Mutations at the interface of an antibody Fv with a putative quinol monooxygenase

A lysine projects from a strand of the target, a putative quinol monooxygenase from Rheinheimera, and meets acidic side chains from both chains of the starting antibody Fv. Glutamines precede it along the strand, and hydrophobic residues flank it. All structures and outcomes here are computed, with effects on binding inferred from modelled complexes rather than measured.

Target sequence: MLTLVAEIVAEPGVAKQLKPLLEQLVGLTRKEYGCISYELYQESETHFLMFEEWLDQAALDKHMASVHFAEFNAAATQSNLLQQVKIRYLSRLN

Starting Fv: VH: QVQLVQSGAEVKKPGSSVKVSCKASGYTSTIRNIHWVRQAPGQGLEWIGYIFPSEGKIEYNQNFKDKATITADESTNTAYMELSSLRSEDTAFYFCAREIVALDYWGQGTTVTVSS VL: DIQLTQSPSSLSASVGDRVTMSCKSSQSLSYGGGPSLDLAWYQQKPGKAPKLLIYWISILQSGVPSRFSGSGSGTDFTLTISSLQPEDIATYYCHQDYDGYTFGGGTKLEIK

Here is the predicted structure of the unmutated complex.
């Protein structure tokens, strides 16, 4: 099982545009085979986190190659909504 | 369409300083995570540092902390890198680049030549 | 500091060949030996700025031909060109942003 967090820094003032795109991504991603968890959190107006658990590397690779992931990235880029995205893998301690 | 346009070539004497600019266009004030990268003639790429003004972050490669000063002017969408106490080994191409997930857009590069 | 070692330093191949090149990090680009995502590949043609090819190990940047692919984990990463084209003459750099920011020394690719 793979556990990761996507740390998303949005442009200021775009939360109204970005949230629906992220929520659509969540809804489609949760239907994927091997998606165990896909949970969206907001730390501040501009800082979002996606907590993700995947069955294995093959499931994550399929997600990153999916049409809905590509459509999210295209929409976010075209509307210039993001400043930075960082992915961090986690190891469970307990 | 995002473009990064850098200032023109500089010829400098040892001991002087130079300030290279990197102006962003194709977006208003949305992308400000700008990196600086050096390439000495015939050599590889070397990361200098970055500035992320909206996050209040500046980070330097340890090897450049006493050489480079990175700043930004958000009102003009321009990042700057100043190199101090120039020596002949500072002769190089200097690039700026934008990061969202990786360095996806690069400036054209600025040649800095340090000669006596 | 994480060092990236690319091999070979130079490589000569024919049009149509499958080409692979290696990037090795001095420490794992992940905690606990798990998978990592913080590795990218750049192409630099003579006299030009670098161009992003691949990010997150294996994701092609928009506009990059499908003959390019990336793979790897931990400390060992590979860039592959499935069928070499004349326009692929360049130097290729790996880059990590797991801890700090580091470029590899590059692999110079030439056509025979």
């Amino acid at each position: 099982m793979l556990t990761l967090v996507a740390e998303i820094v949005a442009e200021p003032g775009v939360a109204k545009q970005l949230k629906p795109l992220l929520e659509q991504l969540v809804g489609l991603t949760r239907k994927e085979y091997g998606c165990i968890s896909y949970e969206l959190y907001q730390e501040s107006e501009t800082h979002f986190l996606m907590f993700e658990e995947w069955l294995d590397q093959a499931a994550l690779d399929k997600h990153m190659a999916s049409v809905h992931f590509a459509e999210f990235n295209a929409a976010a880029t075209q509307s210039n909504l993001l400043q930075q995205v960082k992915i961090r893998y986690l190891s469970r301690l307990n | 369409q995002v473009q990064l346009v850098q200032s023109g070539a500089e010829v400098k004497k040892p001991g002087s300083s130079v300030k290279v600019s990197c102006k962003a266009s194709g977006y208003t004030s949305t992308i400000r995570n700008i990196h600086w990268v050096r390439q000495a003639p015939g050599q590889g790429l070397e990361w200098i540092g970055y500035i992320f003004p909206s996050e209040g972050k500046i980070e330097y490669n340890q090897n450049f902390k006493d050489k480079a000063t990175i700043t930004a002017d958000e009102s003009t969408n321009t990042a700057y890198m100043e190199l101090s106490s120039l020596r002949s080994e500072d002769t190089a191409f200097y690039f700026c680049a934008r990061e969202i997930v990786a360095l996806d857009y690069w400036g054209q590069g600025t040649t800095v030549t340090v000669s006596s | 500091d994480i060092q990236l070692t690319q091999s070979p330093s130079s490589l000569s191949a024919s049009v149509g060949d499958r080409v692979t090149m290696s990037c090795k990090s001095s420490q794992s680009l992940s905690y606990g030996g798990g998978p990592s995502l913080d590795l990218a590949w750049y192409q630099q043609k003579p006299g030009k700025a670098p161009k992003l090819l691949i990010y997150w190990i294996s994701i092609l940047q928009s506009g990059v031909p499908s003959r390019f692919s990336g793979s790897g984990s931990g400390t060992d990463f590979t860039l592959t060109i499935s069928s070499l084209q004349p326009e692929d003459i360049a130097t290729y750099y790996c880059h990590q942003d797991y801890d700090g920011y580091t470029f590899g020394g590059g692999t110079k690719l030439e056509i025979k």

Numbering is sequential along each chain. Antibody residues are labelled heavy or light, and unlabelled residues belong to the target. At the start, heavy Glu99 and light Asp97 form salt bridges with that lysine, Lys86, while heavy Ile100 hydrogen-bonds to Val85, backbone to backbone. Each trial is compared with the parent, the best design so far.

Heavy F52Y+E55P+E99D gives a large predicted loss. In the parent, heavy Phe52 rests on Val9, Gln83 and Gln84, heavy Glu55 hydrogen-bonds to His47, and heavy Glu99 pairs with Lys86. The mutant cannot be placed reliably on the target, so its contacts offer no explanation.

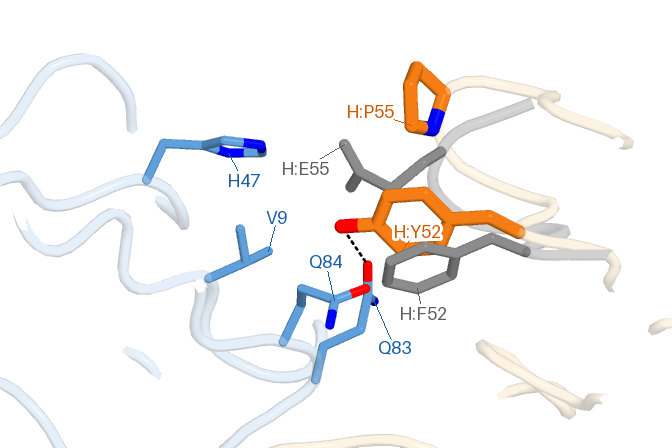
Heavy F52Y+E55P near target Val9, His47, Gln83 and Gln84, with old side chains gray, new ones orange and target residues blue. Dashes in these pictures mark polar contacts in a single prediction; some don't hold up in repeat predictions, and the text doesn't count them.

With heavy F52D alone, predicted binding is reduced. Aspartate keeps none of the ring's packing against Val9, Gln83 and Gln84, and heavy Ser54 loses its hydrogen bond to Gln83. A short, charged side chain probably covers this uncharged surface poorly.

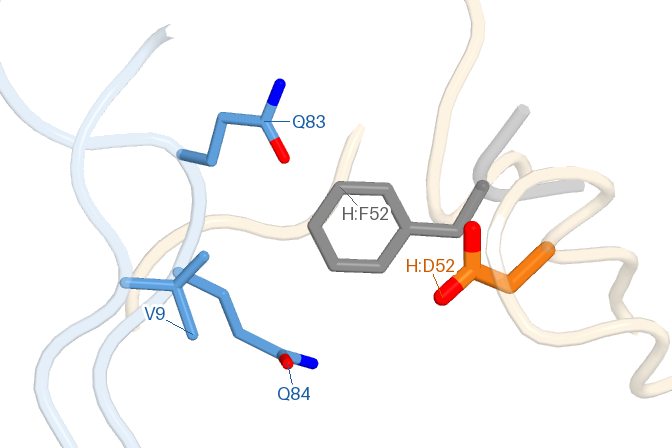
Heavy F52D beside target Val9, Gln83 and Gln84.

Heavy V101F is predicted to bind better and becomes the parent. Valine at this CDR-H3 position touches only Val85, whereas phenylalanine also reaches Thr77 and Leu82, apparently filling nonpolar space between helix and strand. Nearby, heavy Arg98 gains a salt bridge to Glu11, although heavy Ile100 loses its packing against Gln83 and Gln84.

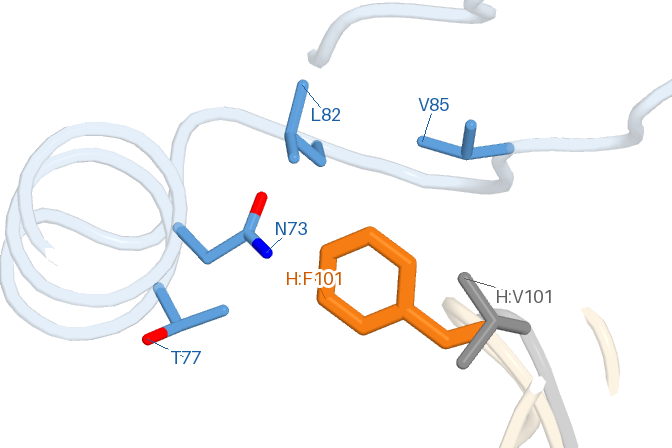
Heavy V101F among target Asn73, Thr77, Leu82 and Val85.

Heavy T28K + light S36V brings a large predicted gain, and both mutations are carried forward. In CDR-H1, the old threonine only grazes Asn80 and the new lysine only grazes Ser79. In CDR-L1, valine packs against Tyr89, which serine scarcely reached, and light Tyr31 gains contact with Tyr89 and Leu90. Better nonpolar cover of Tyr89 is a plausible cause, but the trial does not separate the mutations.

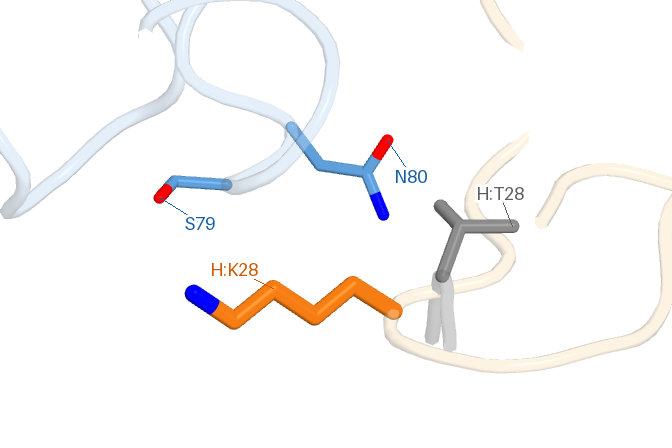
Heavy T28K near target Ser79 and Asn80.

Light D38I makes the modelled interaction much weaker. Isoleucine contacts Ile87 and Tyr89 but cannot keep the aspartate's hydrogen bond to Tyr89, and light Tyr31 and light Val36 both lose their packing on that ring. The polar bond may help position CDR-L1.

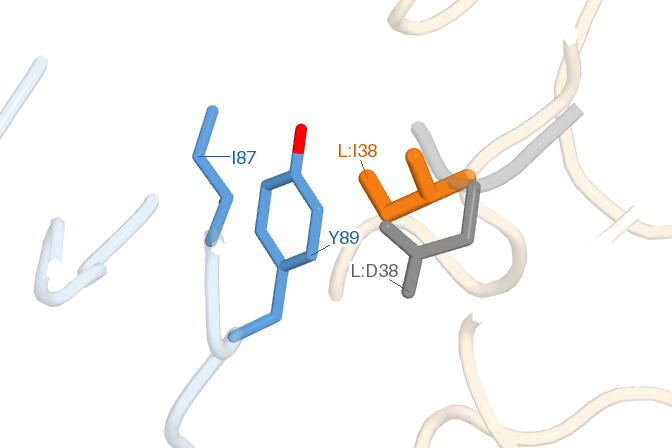
Light D38I beside target Ile87 and Tyr89.

Light V36F is predicted to bind far worse. Unlike valine, phenylalanine only brushes Tyr89, and light Tyr31 loses contact with Tyr89, Leu90 and Ser91. The ring seems too bulky for a place that accommodates a compact hydrophobic group.

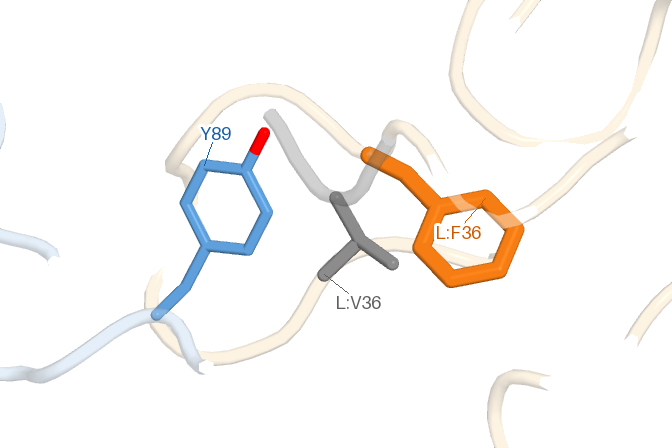
Light V36F next to target Tyr89.

Heavy R32Q leaves predicted binding essentially unchanged, and the parent stays. Glutamine still lies against Gln83 but gives up the arginine's hydrogen bond to it and its salt bridge with Glu11. These CDR-H1 bonds appear dispensable, perhaps because heavy Arg98 also pairs with Glu11.

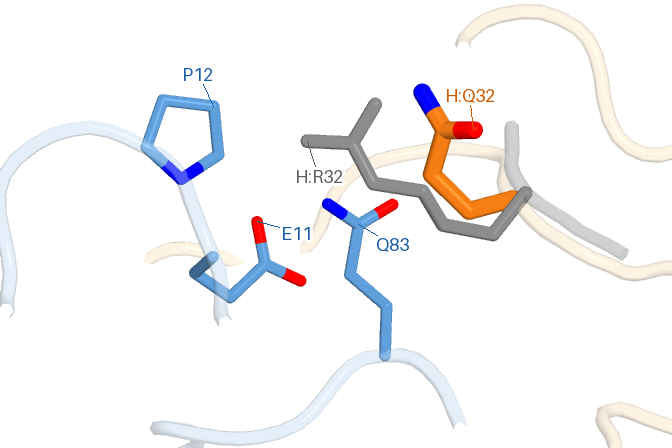
Heavy R32Q with target Glu11, Pro12 and Gln83.

Heavy F52Y+S54R + light Y31R produces a large predicted loss. Heavy Tyr52 trades packing on Gln83 and Gln84 for a hydrogen bond to Gln83, and heavy Arg54 bonds to Thr46 where serine skimmed Gln83. Light Arg31 keeps Tyr89 but not Leu90 or Ser91. The new polar bonds may not repay the lost aromatic packing, though no single mutation can be blamed.

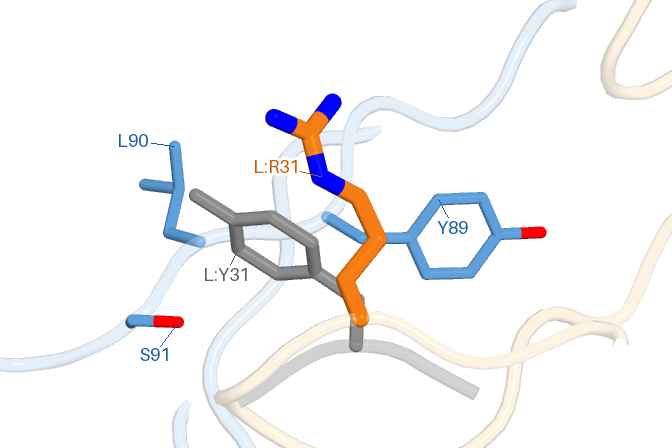
Light Y31R along target Tyr89, Leu90 and Ser91.

After light Y55L, the modelled interaction is about as strong as before, and the mutation is not kept. This framework tyrosine only just reaches Asn73, and leucine has no stable contact with the target. Light Trp56 loses its contact with Val85 at little apparent cost.

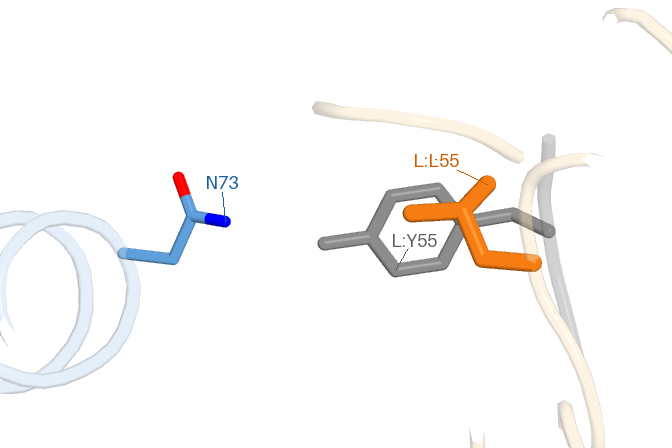
Light Y55L near target Asn73.

Heavy F101Y is predicted to bind about as well as the parent, which is retained. The ring still rests on Val85, and its hydroxyl adds a hydrogen bond to Asn73. That bond may merely offset the cost of taking the hydroxyl out of water.

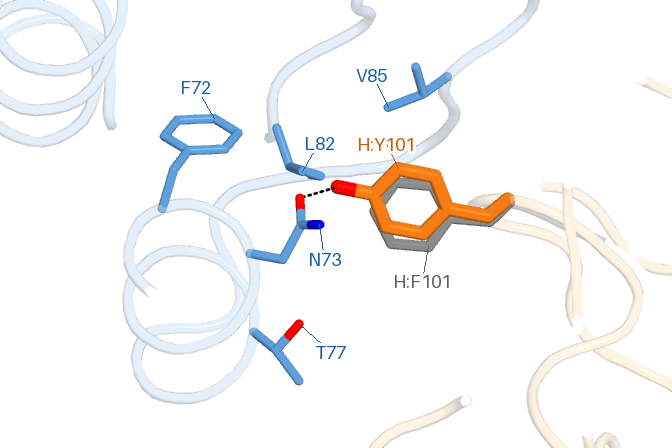
Heavy F101Y among target Phe72, Asn73, Thr77, Leu82 and Val85.

Heavy E99G+F101H yields no clear predicted gain or loss and is not adopted. Histidine preserves the contact with Val85, while glycine forfeits the glutamate's hydrogen bond to Gln84 and its salt bridge with Lys86. Heavy Ile100 gains packing against Leu82. Either the glutamate contributes little or the other changes compensate.

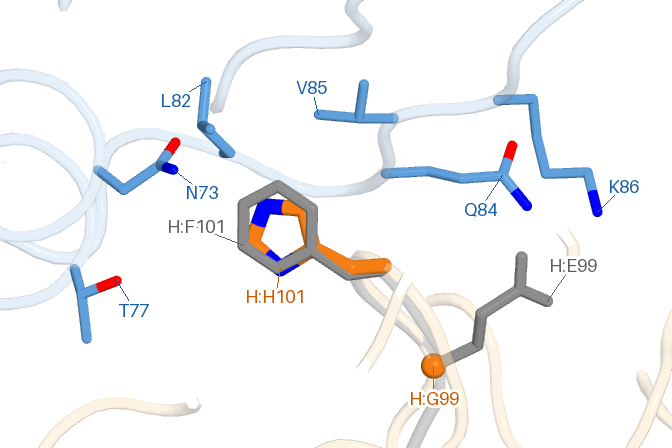
Heavy E99G+F101H with target Asn73, Thr77, Leu82, Gln84, Val85 and Lys86.

With heavy S54I+F101W, the modelled interaction gets weaker. Isoleucine packs against Gln83, which serine hardly touched, and tryptophan reaches Asn73 and Leu82 as well as Val85. The added contacts do not explain the loss, and either mutation could be responsible.

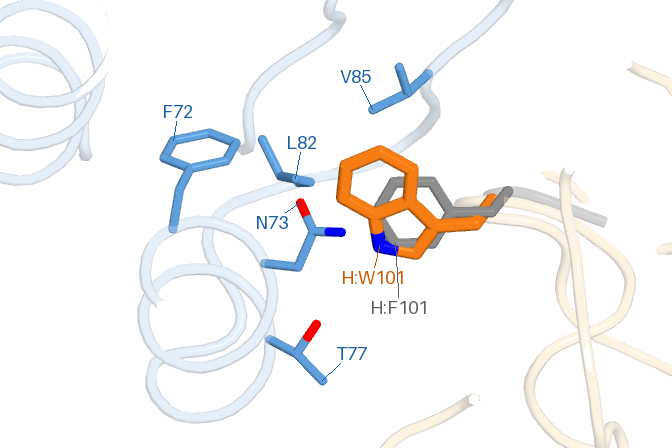
Heavy F101W among target Phe72, Asn73, Thr77, Leu82 and Val85.

Light Y98I sharply reduces predicted binding. The CDR-L3 tyrosine lies against Tyr89, whereas isoleucine makes no lasting contact. Light Tyr31 also loses Tyr89 and Leu90, and heavy Arg98 loses its salt bridge with Glu11, suggesting that the ring helps seat the wider interface.

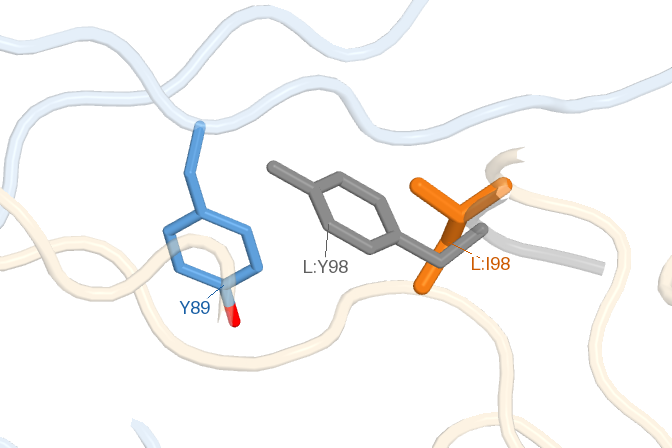
Light Y98I next to target Tyr89.

With light G32D+L37F+I59V, predicted binding is improved, and the mutations are kept. Light Asp32 hydrogen-bonds to Ser91, which glycine only grazed. Light Phe37 loses the leucine's backbone hydrogen bond to Tyr89 but extends its packing from Leu60 and Ile87 to Leu4 and Met64. Light Val59 touches Phe69 in addition to Met64. Fuller cover of this hydrophobic patch may explain the gain, which belongs to the mutations as a set. It comes even though light Tyr31 leaves Tyr89 and Leu90, so those contacts alone probably do not account for the earlier losses.

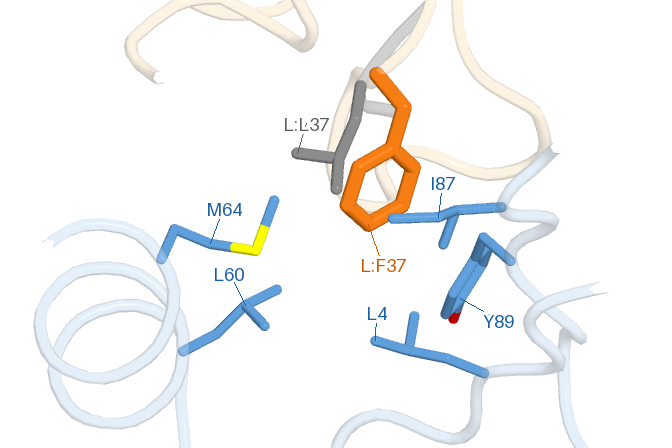
Light L37F among target Leu4, Leu60, Met64, Ile87 and Tyr89.

Heavy R32Y+F52P + light F37H is predicted to bind much worse. Heavy Tyr32 lacks the arginine's polar bonds to Glu11 and Gln83, and heavy Pro52 no longer covers Gln83 and Gln84. Light His37 bonds to the Ile87 backbone and touches Tyr89 but leaves Leu4, Leu60 and Met64. Since heavy R32Q was tolerated, removal of the phenylalanines is the likelier cause, although this trial cannot establish it.

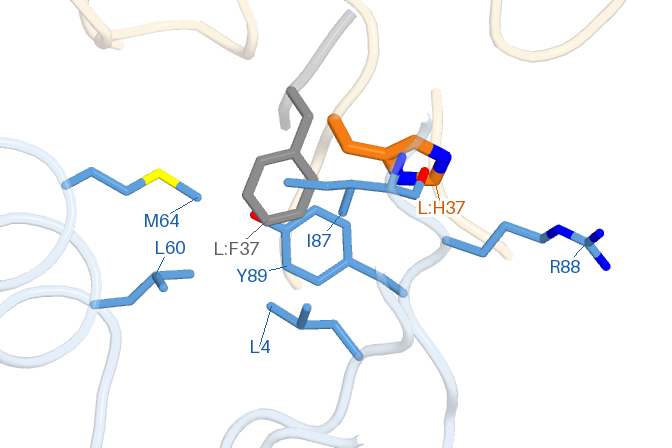
Light F37H with target Leu4, Leu60, Met64, Ile87, Arg88 and Tyr89.

The best design overall carries heavy T28K+V101F and light G32D+S36V+L37F+I59V. It is predicted to bind far better than the starting Fv, and its interface is modelled with confidence.

Final Fv: VH: QVQLVQSGAEVKKPGSSVKVSCKASGYKSTIRNIHWVRQAPGQGLEWIGYIFPSEGKIEYNQNFKDKATITADESTNTAYMELSSLRSEDTAFYFCAREIFALDYWGQGTTVTVSS VL: DIQLTQSPSSLSASVGDRVTMSCKSSQSLSYDGGPVFDLAWYQQKPGKAPKLLIYWISVLQSGVPSRFSGSGSGTDFTLTISSLQPEDIATYYCHQDYDGYTFGGGTKLEIK

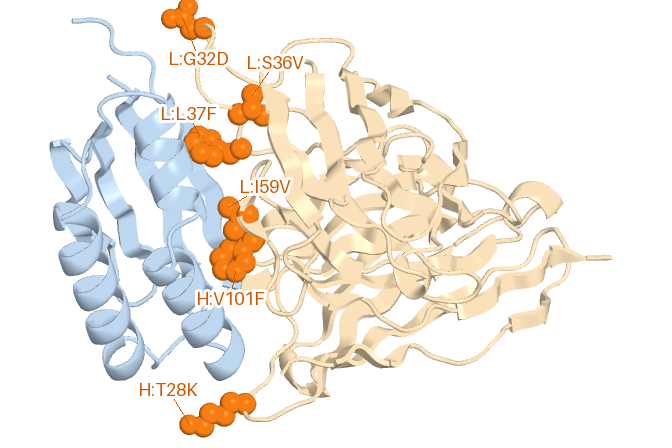
The whole final complex, with the target pale blue, the Fv pale orange and side chains that differ from the start as orange spheres.

The predictions favor a binder that follows the strand from Gln83 to Tyr89 and covers the nonpolar surface beside it. Heavy Ile100 supplies the backbone bond to Val85, and light Asp97 supplies an acid for Lys86, though neither is varied here. Heavy position 52 is best served by phenylalanine over Gln83 and Gln84, and heavy position 101 by a single aromatic ring against Val85. The patch formed by Leu4, Leu60, Met64, Phe69 and Ile87 appears to suit hydrophobic side chains such as light Phe37, light Trp56 and light Val59. Around Tyr89, the models prefer a compact valine at light 36, a hydrogen-bonding aspartate at light 38 and an aromatic ring at light 98.

Heavy Arg32, light Tyr55 and possibly heavy Glu99 can be replaced at little predicted cost. The changes to avoid are those that strip aromatic packing from heavy 52 or light 98, crowd light 36, or exchange the polar bond at light 38 for hydrophobic bulk.